# Nanobody variants against FagA

The target was the FagA protein from Aquabacterium.

Target sequence: MERWDFLAMRVRCALYPDDPRVIDQLFTMGGWLHDSGDACAWDVAHRTANVLMDTAEDTALPWQWRCQCLDQVARPLGVMQHIGRMSDAPPHMSSEYRRITQALVQRLSALEIHRESW

Starting nanobody, numbered sequentially rather than by an antibody scheme: DVQLVESGGGLVQPGGSLRLSCAASGRYFDFQSFGWFRQAPGKAREFVVAINFLGKTRDAVSLEGRFTISRDNAKNTVYLQINSLRPEDTAVYYCASRVGFLLRGVPSPDYYDYWGQGTLVTVSS

All structures and binding outcomes here were computed, not measured.

## Tryptophan in place of Phe31

Tryptophan in place of the binder's Phe31, in CDR1, gave a predicted gain in affinity. The starting design had no reliable pose, whereas Trp31 lay against the target's Ala74, Leu77, Tyr97 and Thr101 and hydrogen-bonded to Tyr97. Its broad ring, which carries a donor that phenylalanine lacks, probably anchored the loop. This variant became the baseline.

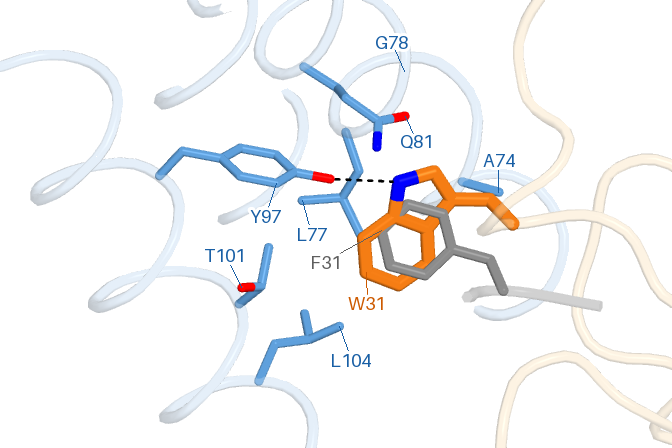
Tryptophan (orange) in place of Phe31 (gray), with target residues in blue, including Ala74, Leu77, Tyr97 and Thr101. The close-ups each come from a single predicted structure, whose polar contacts are dashed; only those that persist from model to model count as bonds in the text.

## Leucine in place of Ala50

The computed verdict on leucine in place of Ala50, in CDR2, was reduced binding. Alanine had touched the target's Trp118, and the variant could not be placed with confidence, perhaps because leucine crowded that ring. Ala50 stayed.

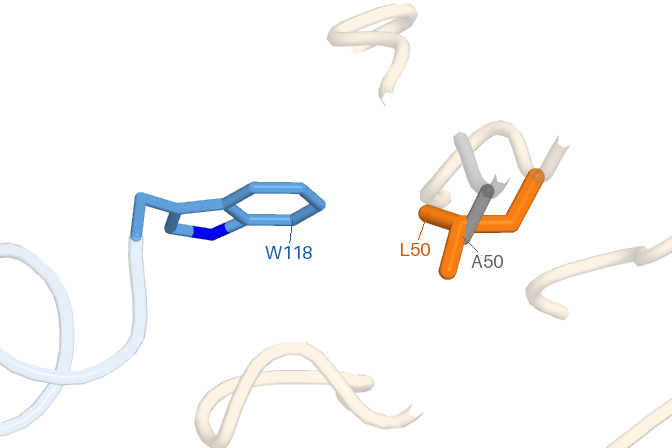
Leucine in place of Ala50, beside the target's Trp118.

## Leucine in place of Phe101

Leucine in place of Phe101, in CDR3, tightened the binder's predicted grip. Phenylalanine had rested on the target's Leu70, Val73 and Leu108, with a backbone hydrogen bond to Asp71. Leucine kept Leu70, met His114 and made its backbone bond to Trp118 instead.

Elsewhere, the binder's Asp30 gained a hydrogen bond to Tyr97, Arg58 gained one to the Ser117 backbone, and Leu103 reached Cys67. The smaller side chain may have let the whole interface settle. Leu101 joined the baseline.

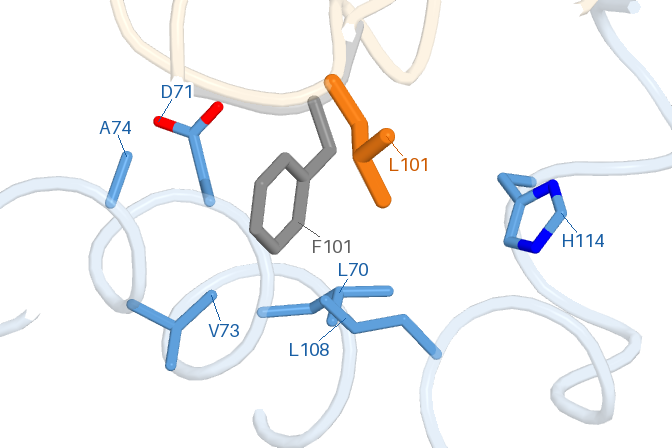
Leucine in place of Phe101, among the target's Leu70, Asp71, Val73, Leu108 and His114.

## Arginine in place of Lys56

According to the model, arginine in place of Lys56, in CDR2, likely had no effect on binding. Both lay against the target's Trp118. Arginine added packing on His114 and hydrogen bonds to His114 and the Ser109 backbone, but also approached the target's Arg115, whose like charge may have offset them. The baseline kept lysine.

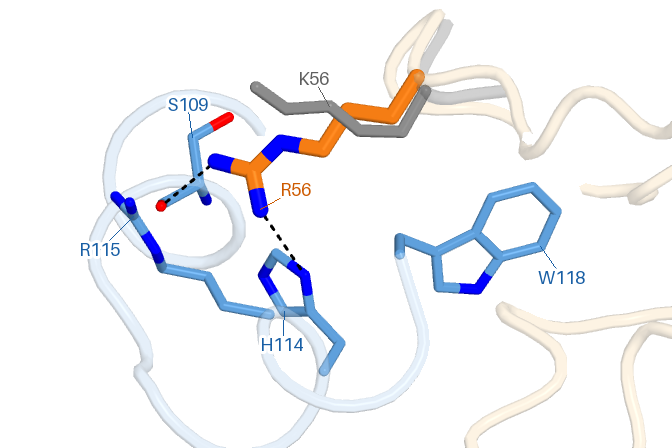
Arginine in place of Lys56, near the target's Ser109, His114, Arg115 and Trp118.

## Histidine in place of Arg27

The binder with histidine in place of Arg27, in CDR1, roughly matched the baseline in predicted binding. Either residue leaned on the target's His82 and hydrogen-bonded to it, suggesting that this contact did not need arginine's length or permanent charge. Arg27 remained.

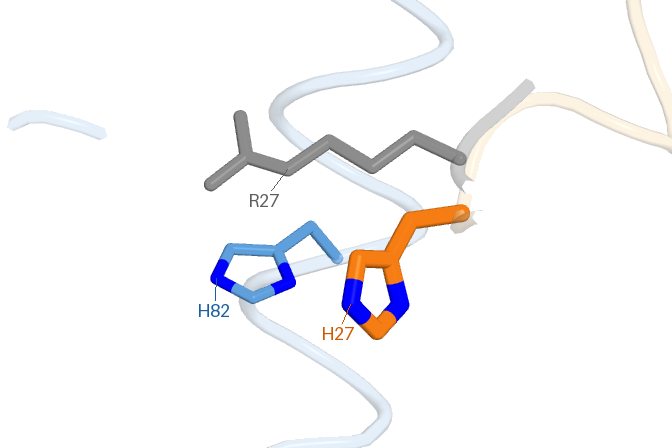
Histidine in place of Arg27, beside the target's His82.

## Aspartate in place of Arg58

The variant with aspartate in place of Arg58, in CDR2, was expected to bind less avidly than the baseline. Aspartate still touched the target's Trp118 but lost arginine's hydrogen bond to the Ser117 backbone, plausibly because it is short and cannot donate one. Hydrogen bonds from the binder's Asp30 to Tyr97, Trp31 to the Leu77 backbone, and the Leu101 backbone to Trp118 also disappeared. Arg58 was retained.

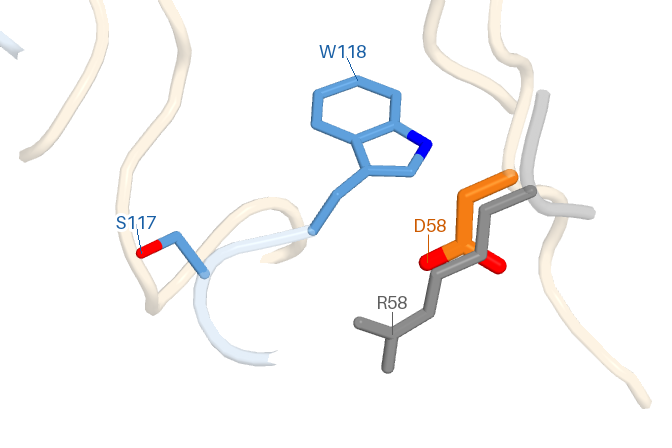
Aspartate in place of Arg58, near the target's Ser117 and Trp118.

## Serine in place of Asn52

Serine in place of Asn52, in CDR2, brought a large loss in predicted affinity. Asparagine had lain against the target's Trp118, and with serine no dependable pose emerged. Serine may have been too short to support the ring, and it was not adopted.

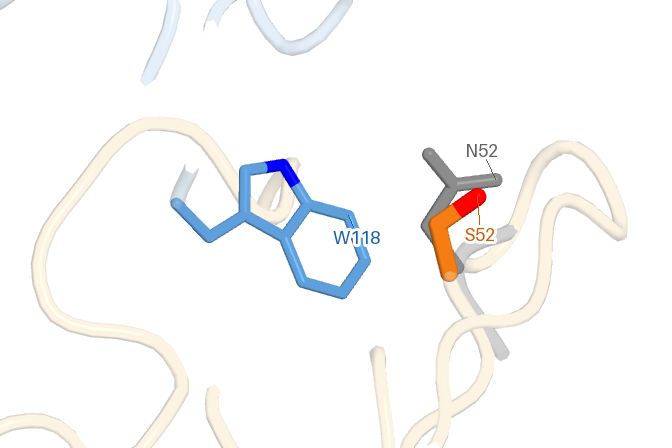
Serine in place of Asn52, beside the target's Trp118.

## Methionine in place of Trp31

The modelled verdict on methionine in place of Trp31 was sharply reduced binding. In the baseline, tryptophan covered the target's Ala74, Leu77, Tyr97, Thr101 and Val105 and hydrogen-bonded to Tyr97 and the Leu77 backbone. Methionine, like the original phenylalanine, left the pose uncertain, so hydrophobicity alone seemed insufficient. Trp31 stayed.

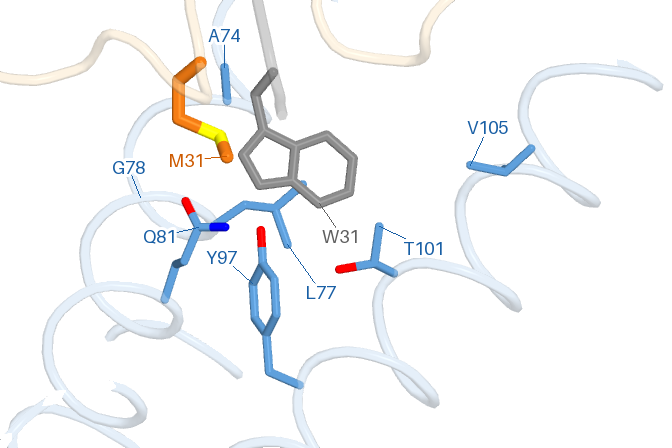
Methionine in place of Trp31, among the target's Ala74, Leu77, Tyr97, Thr101 and Val105.

## Glycine in place of Ser33

With glycine in place of Ser33, in CDR1, the binder's computed grip tightened. Serine had only grazed the target's Trp118, and glycine made no lasting contact, so local contacts did not explain the gain.

The binder's Leu101, however, gained Val73 and backbone hydrogen bonds with Asp71. Meanwhile Trp31 lost its bond to the Leu77 backbone, Ala50 left Trp118, and Leu54 left Leu108. Extra room or flexibility may have allowed this reseating. Gly33 entered the baseline.

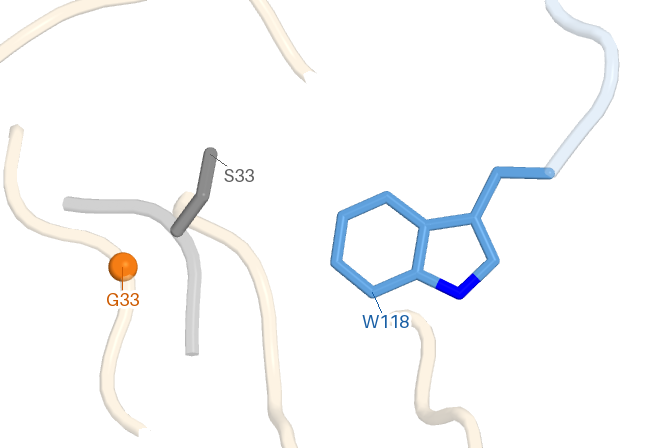
Glycine in place of Ser33, near the target's Trp118.

## Tyrosine in place of Asp30

The model indicated that tyrosine in place of Asp30, in CDR1, likely diminished binding greatly. Aspartate had formed a salt bridge with the target's Arg85, a hydrogen bond to Tyr97, and both packing and a backbone hydrogen bond with Gln81. Tyrosine merely brushed Gln81. A bulky neutral ring apparently could not replace a compact negative charge at this polar patch, and Asp30 was kept.

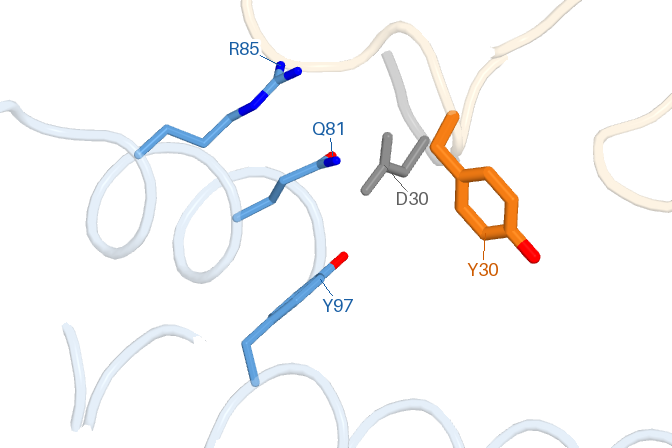
Tyrosine in place of Asp30, near the target's Gln81, Arg85 and Tyr97.

## Tyrosine in place of Leu101

The binder with tyrosine in place of Leu101 fell far short of the baseline in predicted binding. Leucine had nestled against the target's Val73, Ala74 and Leu108. Tyrosine lay instead against Leu70, His114 and Trp118, hydrogen-bonding to His114 and keeping one of the backbone bonds to Asp71.

The binder's Trp31 gained a bond to Gln81, Phe53 met Ala74 and Leu54 met Val105, but Tyr28 lost Arg75, and Leu102 lost Cys67 and its backbone bond to Asp71. Together with the phenylalanine result, this suggested that an aromatic ring seated CDR3 less well. Leu101 remained.

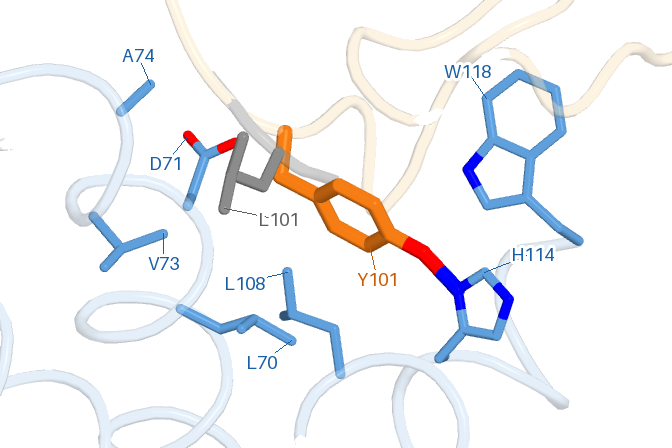
Tyrosine in place of Leu101, among the target's Leu70, Asp71, Val73, Leu108, His114 and Trp118.

## Leucine in place of Phe53

The variant with leucine in place of Phe53, in CDR2, was predicted to bind far less avidly than the baseline. Phenylalanine had pressed against the target's Leu108, and without it no convincing pose was found. Leucine may have lacked the reach or flat surface needed here. Phe53 stayed.

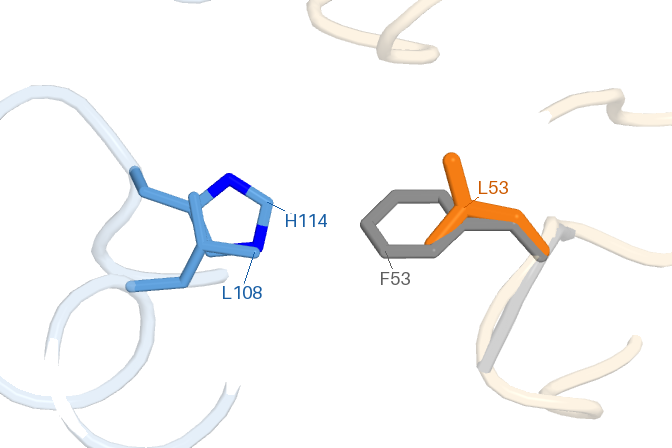
Leucine in place of Phe53, overlaid on the earlier design's pose near the target's Leu108 and His114.

## Methionine in place of Asn52 and arginine in place of Lys56

Methionine in place of Asn52, together with arginine in place of Lys56, yielded a computed gain in affinity. Both CDR2 positions contacted the target's Trp118 before and after. The binder's Leu54 gained Val105 and Leu101 gained Leu70, while Trp31 stopped packing against Tyr97.

Methionine's sulfur and arginine's flat charged group both pair well with aromatic rings, which may have helped. Arginine alone had been neutral, but on an earlier baseline, so neither replacement could take sole credit. Both were carried forward.

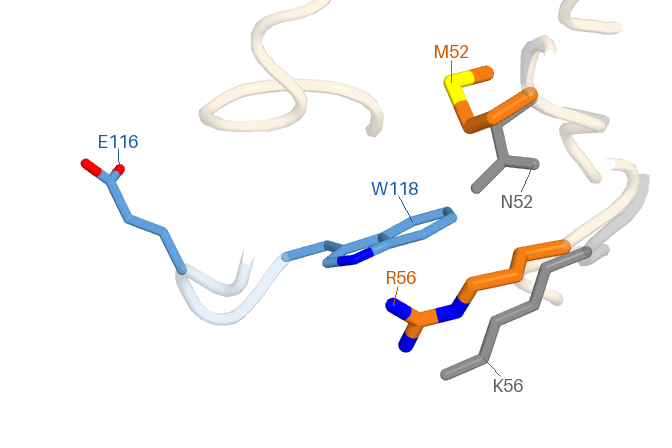
Methionine in place of Asn52 and arginine in place of Lys56, near the target's Glu116 and Trp118.

## Aspartate in place of Gly100

The predicted verdict on aspartate in place of Gly100, in CDR3, was severely reduced binding. Glycine had lightly touched the target's Asp71 and Ala74, and the variant had no trustworthy pose. Crowding, repulsion from Asp71 or lost backbone freedom could each have contributed. Gly100 was retained.

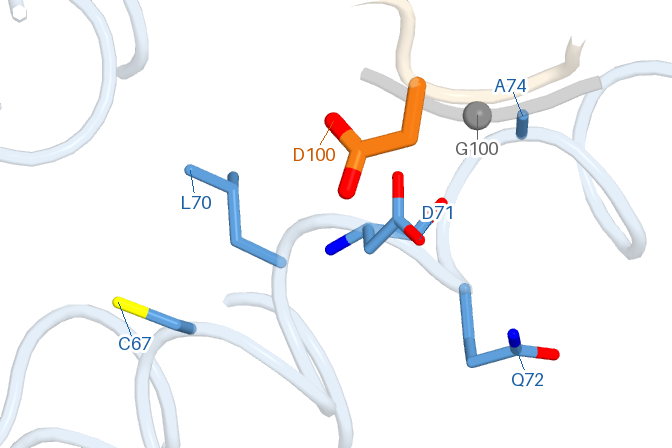
Aspartate in place of Gly100, overlaid on the earlier design's pose near the target's Leu70, Asp71 and Ala74.

## Leucine in place of Pro107

Leucine in place of Pro107, in CDR3, left the modelled grip about as it was. Neither residue touched the target consistently, which probably explained the tolerance. The baseline kept proline.

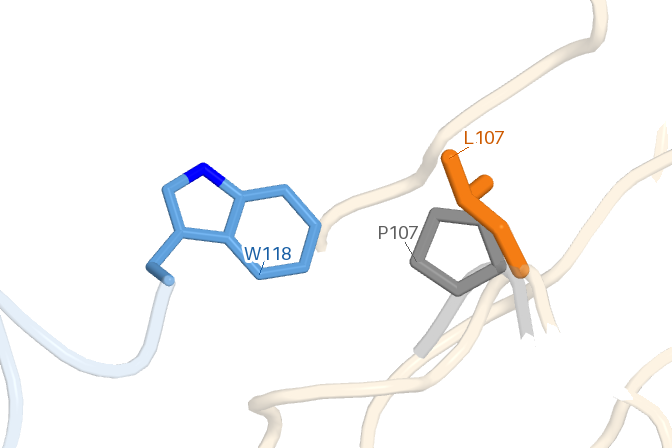
Leucine in place of Pro107, with the target's Trp118.

## The final design

The best design carried Trp31, Gly33, Met52, Arg56 and Leu101. Its predicted binding far exceeded that of the starting nanobody, though its interface was modelled with only moderate confidence.

Final sequence: DVQLVESGGGLVQPGGSLRLSCAASGRYFDWQGFGWFRQAPGKAREFVVAIMFLGRTRDAVSLEGRFTISRDNAKNTVYLQINSLRPEDTAVYYCASRVGLLLRGVPSPDYYDYWGQGTLVTVSS

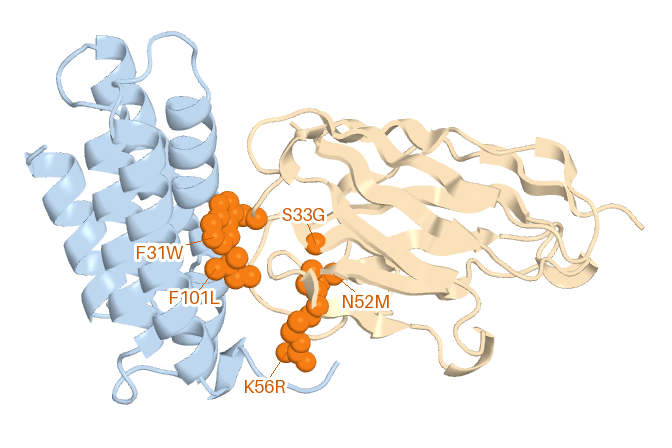
The final complex, with the target pale blue, the binder pale orange and side chains that differ from the start as orange spheres.

## What the predictions favored

On the target's helices, the predictions favored tryptophan at binder position 31, against Ala74, Leu77 and Thr101 and bonded to Tyr97, with aspartate at 30 facing Arg85. In CDR3, they favored leucine at 101, against Leu70, Val73, Ala74 and Leu108, and glycine at 100. The target's Asp71 held the backbone of the binder's Leu101 and Leu102 and formed a salt bridge with its Arg98, which was never varied.

Toward the target's C-terminal end, the preferred CDR2 placed phenylalanine at 53 against Leu108 and His114, and the long side chains of Met52, Arg56 and Arg58 around Trp118. Small residues were preferred at binder positions 33 and 50, while 27 and 107 each tolerated the one replacement tried.

The predictions argued against smaller hydrophobic residues at binder positions 31 and 53, serine at 52, leucine at 50, aromatic rings at 30 and 101, and aspartate at 58 or 100.